The target is an amidohydrolase from Actinomycetota.

Target sequence: MAGIHDVNVIDLVTHFPESGEYALIMIETRPWTDSPEQLFQLREKINNYAMFAMDEGMIRAYPQAAGKPLCIRLDCPNPPSTQVAGLIEHARQYLADYKIRFVVNVLG

Starting minibinder sequence: IREEVRRRVERQSRENAESGGSIVEVELFLPNTGRTVTVYVPERPGQTVEEKVDLIMDYYDRFN

Structure prediction before any mutation:
Amino acid sequence: MAGIHDVNVIDLVTHFPESGEYALIMIETRPWTDSPEQLFQLREKINNYAMFAMDEGMIRAYPQAAGKPLCIRLDCPNPPSTQVAGLIEHARQYLADYKIRFVVNVLG
Amino acid sequence: IREEVRRRVERQSRENAESGGSIVEVELFLPNTGRTVTVYVPERPGQTVEEKVDLIMDYYDRFN
């Protein structure tokens, strides 16, 4: 099953040919509770996504993505808590040096 | 549209099992925006066809 609990996998990848953009999507179906386990899982998932995006893993799996815009996206059911938002902001600052956007998509 | 997505996922997962491939790819037309998107589902051990179809259809329903 896809989700933040499975920290070692990329849940979904999308590509819009019109913009050229690829998105690495992580999916959280559980409400934000700020449990230590959920926060650890989010931190690990973000780190693994960032490493995949910055190392050659992305280009090995998706050679057509070379030179194309790339973002990391979090889909979640409710707005992030203060603690989750802090983790996301730290990730955004880190990823900005590599021209990778971090987008939060709240579905509920 | 779910039946068509299921057929494509089934075919590609079968082909991946034979060839050592690791990714299922489905192109979707999103009627509300008029855009086309390619959705990639990385293969995982134990993941069912229906789980992969659910991921694609959940995306389609949310961004259609």

All structures here, and all judgments of whether a change strengthens, weakens or preserves binding, are computed rather than measured.

## Candidate 1

With Val37 to Met and Leu55 to Tyr, the binder likely ranks far below the starting design, which is the reference until a candidate beats it. On the binder's second strand, Val37 touches target Thr14 and Phe16, while Met keeps only Phe16. On its second helix, Tyr55 extends leucine's contact with target Ala2 to Leu12 and Ile27. However, binder Leu30, Val39 and Pro42 lose contacts, suggesting that the added bulk disturbs the fit of the strands.

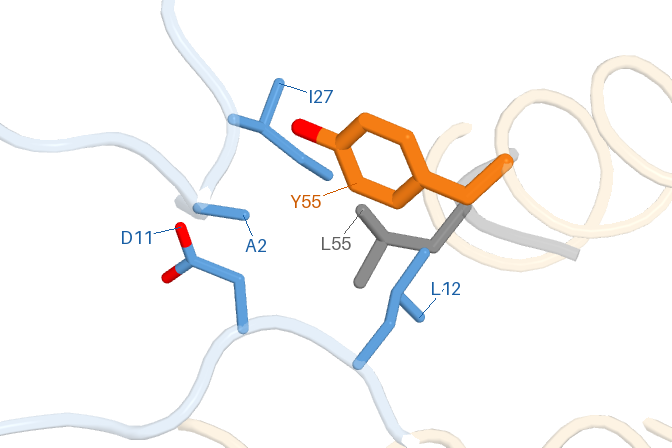
Binder Leu55 to Tyr, with the old side chain gray, the new one orange, and target Ala2, Asp11, Leu12 and Ile27 blue. Only one of the repeated predictions is pictured each time, with dashes for its possible hydrogen bonds; the description keeps to bonds found in a majority of the models.

## Candidate 2

After Arg44 to Glu and Leu55 to Ala, the interface is predicted to be far less stable. In the reference, the binder's loop residue Arg44 lies against target Ala2 and Val9, and Leu55 also meets that alanine. The candidate cannot be placed reliably on the target, so the effects of reversing a charge and trimming a hydrophobic side chain cannot be traced.

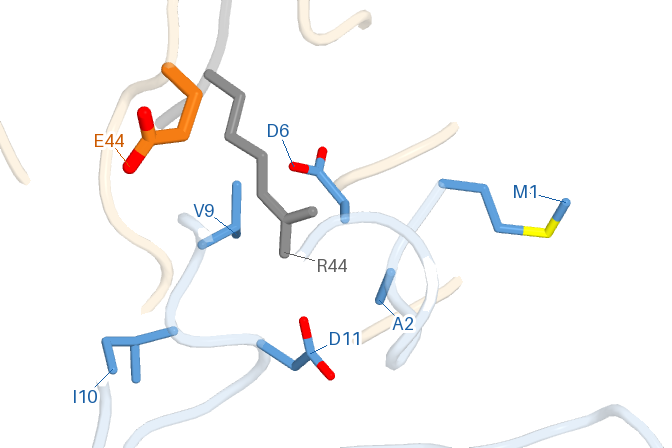
Binder Arg44 to Glu, with target Ala2, Asp6, Val9 and Asp11.

## Candidate 3

For the variant with Leu30 to His and Arg62 to Pro, predicted binding deteriorates. Leu30, on the binder's first strand, rests on target Phe16, and Arg62, on its second helix, rests on target Leu107. Neither new residue keeps a lasting contact, and binder Arg35 also stops packing against target Phe16, although Leu55 and Tyr59 in the binder helix gain contacts. Histidine's polarity and proline's poor fit in helices may both contribute.

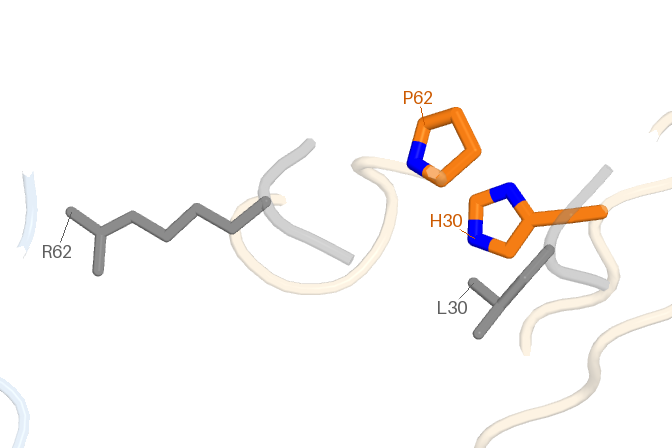
Binder Arg62 to Pro and Leu30 to His, with the old binder overlaid on the new pose.

## Candidate 4

According to the prediction, Leu55 to Val with Arg62 to Asn makes the binder much worse at holding the target. The original helix residues reach target Ala2 and Leu107, respectively. Both replacements are shorter and less suited to a helix, which may matter, but the modelled complex is too uncertain to show their contacts.

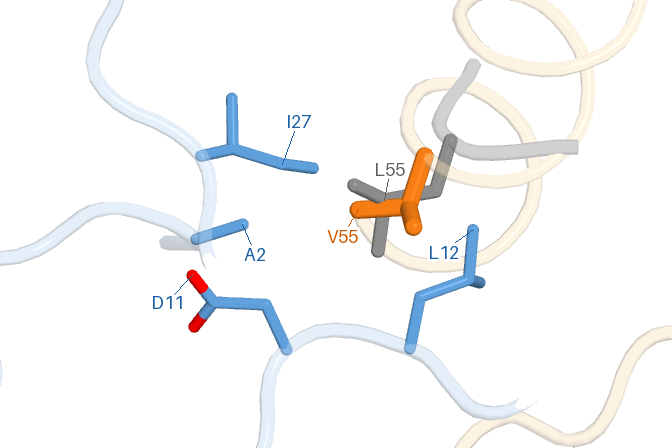
Binder Leu55 to Val, with target Ala2, Asp11, Leu12 and Ile27.

## Candidate 5

For Pro42 to Glu with Glu51 to Lys, the computed verdict is strongly detrimental. Pro42, on the binder's second strand, sits against target Ile10. Glu gives up that contact, and binder Val39 separates from target Leu12. In the binder helix, Glu51 only grazes target Met1, and Lys finds no consistent partner. A charged group is plausibly a poor substitute for proline's compact ring beside a hydrophobic residue.

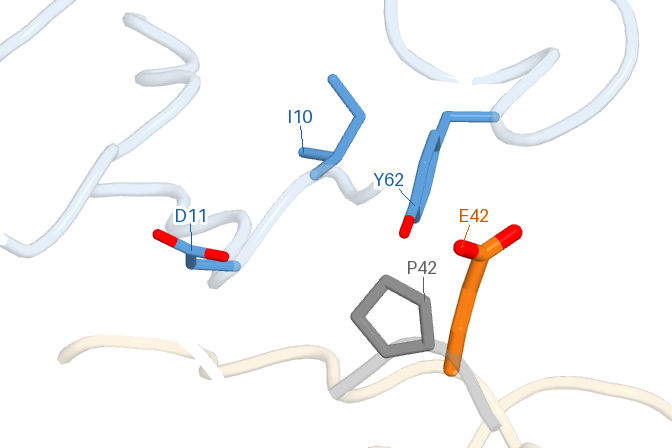
Binder Pro42 to Glu, with target Ile10, Asp11 and Tyr62.

## Candidate 6

Our model estimates that Val39 to Phe with Gln47 to Met greatly diminishes binding. Val39 points from the binder's second strand toward target Leu12 and Thr14, while Gln47 lies in a binder loop without a regular target contact. No dependable arrangement of the complex emerges, so the contacts cannot say which replacement is responsible.

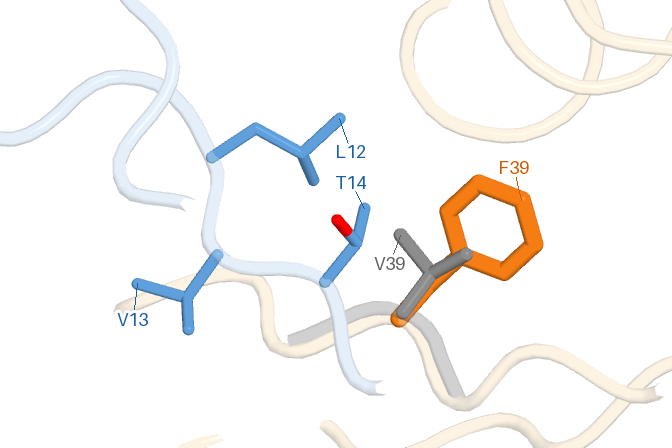
Binder Val39 to Phe, with target Leu12, Val13 and Thr14.

## Candidate 7

With Leu55 to Phe and Arg62 to Ile, the binder is expected to rank far below the reference. Both new side chains are hydrophobic, like target Ala2 and Leu107, which the old ones touch. Even so, the binder's position becomes uncertain, suggesting that hydrophobicity alone is not enough at this pair of helix positions.

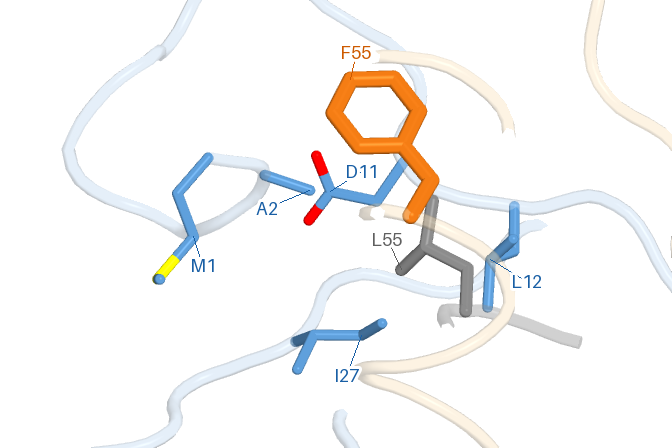
Binder Leu55 to Phe, with target Met1, Ala2, Leu12 and Ile27.

## Candidate 8

After Tyr40 to Val and Tyr59 to Thr, the modelled interface is much less stable. Binder Tyr40 pairs its backbone with target Val13, contacts that residue and target Tyr62, and hydrogen-bonds to target Gln64. From the binder helix, Tyr59 covers target Leu12, Thr14 and Ile25. The new contacts are unresolved, but such small side chains probably cannot fill the space the rings leave.

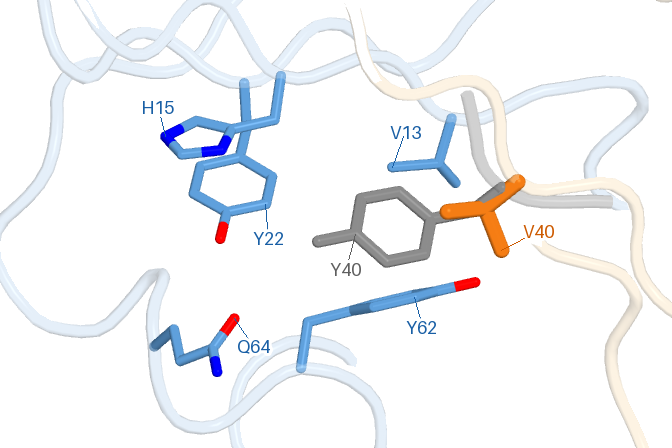
Binder Tyr40 to Val, with target Val13, His15, Tyr62 and Gln64.

## Candidate 9

For the variant with Leu30 to Val and Leu55 to Val, binding is predicted to deteriorate sharply. The binder's leucines touch target Phe16 and Ala2, respectively. Valine keeps their hydrophobic character but is shorter and branches nearer the backbone. Reach or shape may therefore matter, though there is no trustworthy placement to confirm it.

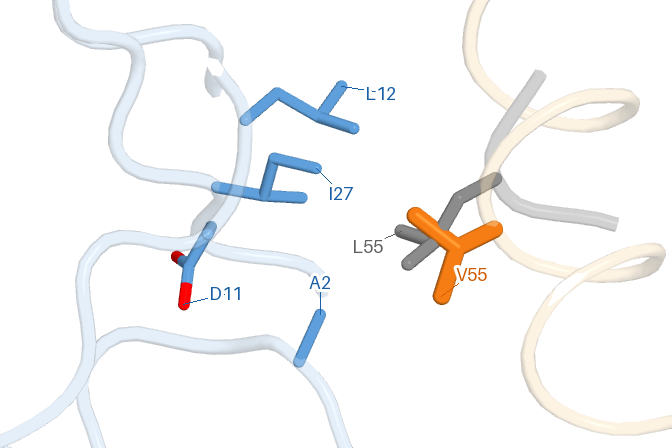
Binder Leu55 to Val, shown with target Ala2, Asp11, Leu12 and Ile27.

## Candidate 10

According to the prediction, Leu30 to Val with Leu55 to Arg leaves the binder far worse at holding the target. Whether the contacts with target Phe16 and Ala2 survive is unclear, as the complex is poorly defined. Arginine could bring an unwelcome charge near target Leu12 and Ile27, but the valine shared with the previous candidate may also be at fault.

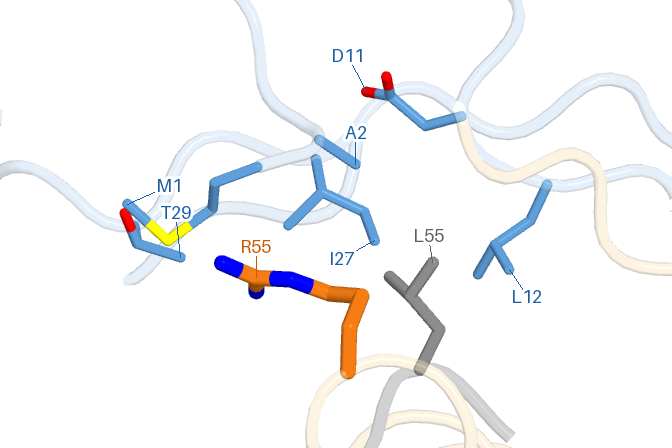
Binder Leu55 to Arg, with target Ala2, Asp11, Leu12 and Ile27.

## Candidate 11

For Arg44 to His with Asp58 to Phe, the computed verdict is beneficial, and both carry forward in a new reference. In the binder loop, His44 keeps target Val9 but releases Ala2. In the helix, Asp58 has no stable partner, whereas Phe58 reaches target Leu107. This added hydrophobic contact is a plausible source of the gain, although neither replacement is tested alone.

Nearby, binder Leu55 gains target Leu12, and binder Tyr59 trades target Thr14 for Ile27 and a hydrogen bond to Asp75. Binder Leu30 and Val37 lose target Phe16 and Thr14, respectively.

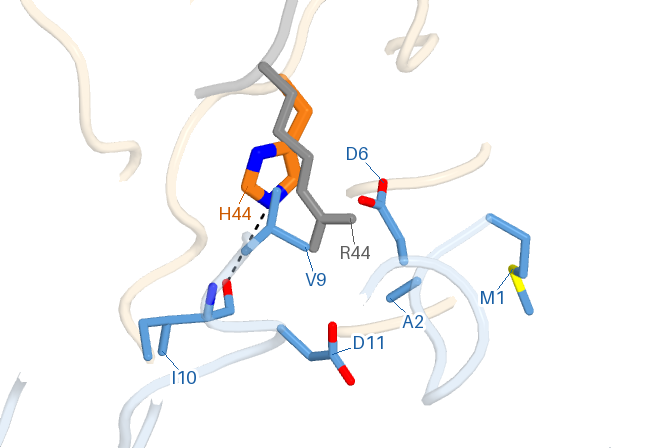
Binder Arg44 to His, with target Ala2, Asp6, Val9 and Ile10.

## Candidate 12

Our model estimates that Arg35 to Met with Phe63 to Tyr diminishes binding. On the binder strand, Met35 retains arginine's contact with target Phe16. Binder Phe63 lies against target Thr14, Phe16 and Arg73, while Tyr keeps only Arg73 and hydrogen-bonds to it and to target Asn105. Binder Tyr59 regains target Thr14 but loses Ile27 and Asp75. The new polar bonds apparently do not repay the contacts surrendered.

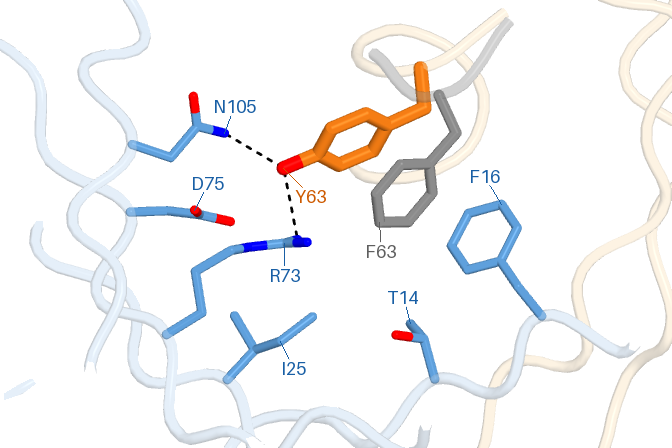
Binder Phe63 to Tyr, with target Thr14, Phe16, Arg73 and Asn105.

## Candidate 13

With Tyr40 to Glu and Pro42 to Asp, the binder's predicted rank falls far below the reference. The original strand residues cover a largely nonpolar surface formed by target Ile10, Val13 and Tyr62. Acidic side chains would suit it poorly and might be repelled by target Asp11, but the model settles on no clear binding geometry.

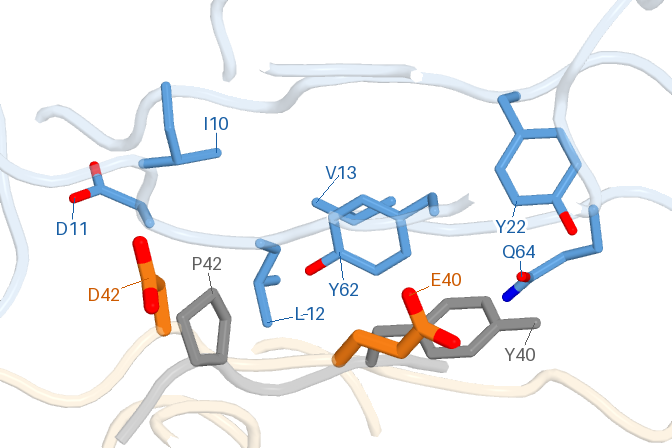
Binder Tyr40 to Glu and Pro42 to Asp, with target Ile10, Asp11, Val13 and Tyr62.

## Candidate 14

After Val39 to Phe and Asp54 to Glu, the interface is predicted to be more stable, and this candidate becomes the reference. Binder Val39 touches only target Leu12 at this stage, while the larger Phe spans Leu12 and Thr14. Neither acid at binder helix position 54 engages the target consistently.

The ring's wider coverage may explain the gain. Yet the same replacement appears in candidate 6, which fares much worse, so its value may depend on the accompanying replacement or on the His44 and Phe58 now in the binder.

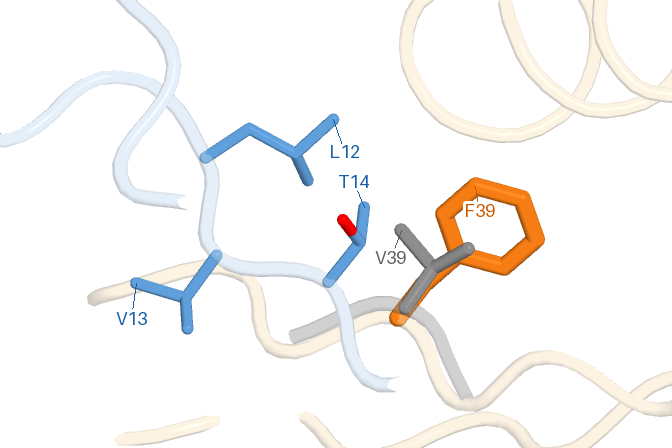
Binder Val39 to Phe, shown with target Leu12, Val13 and Thr14.

## Candidate 15

For the variant with Tyr59 to Phe and Arg62 to Tyr, binding is expected to deteriorate. Binder Phe59 preserves the ring's contacts with target Leu12, Ile25, Ile27 and Asp75, but lacks the hydroxyl that bonds to Asp75. Binder Tyr62 keeps target Leu107, hydrogen-bonds to target Asn105 and removes a positive charge beside target Arg73. Since those changes look favorable, the missing hydroxyl is the likelier cause, though it is not isolated.

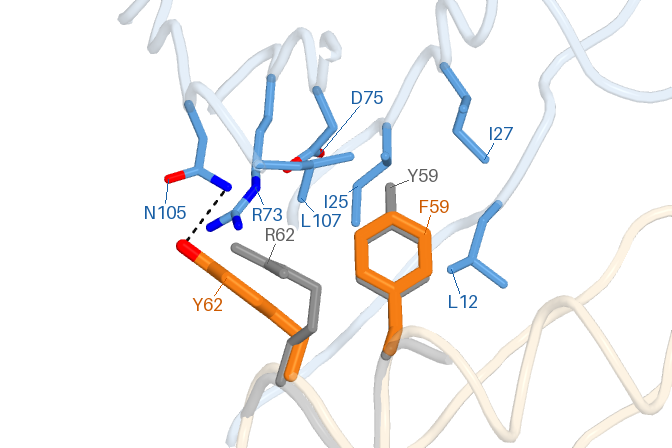
Binder Tyr59 to Phe and Arg62 to Tyr, with target Ile25, Arg73, Asp75, Asn105 and Leu107.

## Candidate 16

According to the prediction, Pro42 to Leu with Arg62 to Phe makes the binder much worse at holding the target. Binder Leu42 keeps target Ile10 and adds Phe52, while binder Phe62 keeps target Leu107 without the like charge near Arg73. These contacts do not explain the decline. One possibility is that proline's rigid backbone helps shape the strand, which would also fit the Glu and Asp candidates.

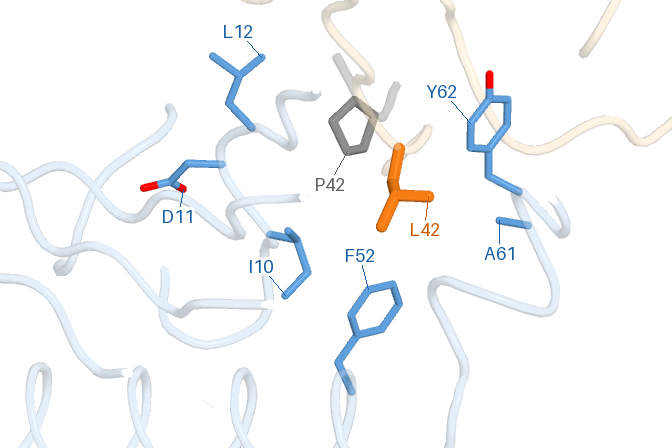
Binder Pro42 to Leu, with target Ile10, Phe52, Ala61 and Tyr62.

## Candidate 17

For Glu51 to Phe with Phe63 to Asp, the computed verdict is strongly detrimental. Binder Glu51 merely brushes target Met1, whereas binder Phe63 nestles against target Thr14 and Phe16. Exchanging that ring for a short acid plausibly removes useful packing, although the candidate's own contacts cannot be established.

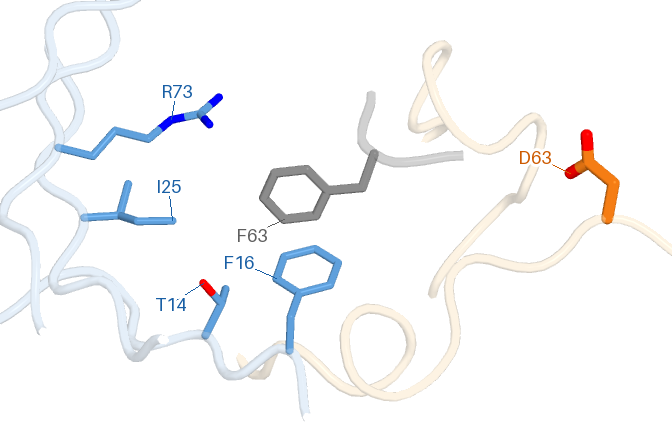
Binder Phe63 to Asp, with the variant overlaid on the earlier design's pose beside target Thr14, Phe16, Ile25 and Arg73.

## Candidate 18

Our model estimates that Ser22 to Lys with Thr38 to Phe boosts binding, and both are kept. Binder loop position 22 makes no sustained target contact before or after. On the binder strand, Thr38 forms a backbone hydrogen bond with target His15. Phe preserves it and lays its ring against target His15 and Pro17. That extra packing is the probable benefit, though an indirect effect of the lysine cannot be excluded.

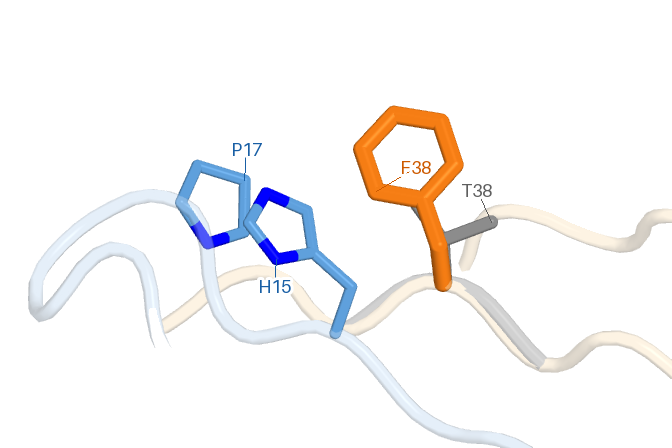
Binder Thr38 to Phe, with target His15 and Pro17.

## Final design

Candidate 18 is the best overall, with predicted binding far better than that of the starting design. It carries Ser22 to Lys, Thr38 to Phe, Val39 to Phe, Arg44 to His, Asp54 to Glu and Asp58 to Phe.

Final sequence: IREEVRRRVERQSRENAESGGKIVEVELFLPNTGRTVFFYVPEHPGQTVEEKVELIMFYYDRFN

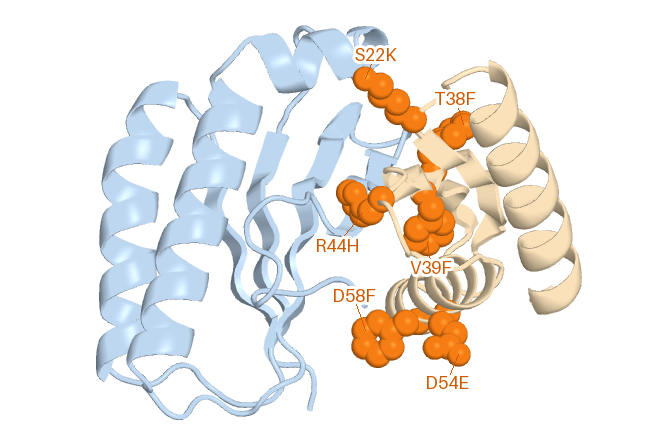
The whole final complex, with the target pale blue, the binder pale orange and side chains that differ from the start as orange spheres.

## What the target wants

The predictions favor a binder strand whose backbone at positions 38 and 40 pairs with target His15 and Val13, and whose side chains are aromatic. Binder Phe38 covers target His15 and Pro17, Phe39 covers target Leu12 and Thr14, and Tyr40 covers target Val13 and Tyr62. On either side, binder Pro42 meets target Ile10, and binder Leu30, Arg35 and Val37 gather around target Phe16.

On the binder helix, they favor a hydrophobic face: Leu55 against target Leu12, Phe58 against target Ile27 and Leu107, and Phe63 against target Thr14 and Phe16. Binder Tyr59 supplies both a ring and a hydrogen bond to target Asp75. Each improving candidate adds a phenylalanine where the old side chain contributes little contact.

The predictions argue against shrinking the rings at binder positions 40, 59 and 63, or placing acids at 40, 42 and 63. Every candidate that replaces binder Leu30, Pro42, Leu55 or Arg62 also ranks lower, even when it gains contacts. Because all replacements come in pairs, these preferences are inferred from combinations, and no single position's effect is isolated.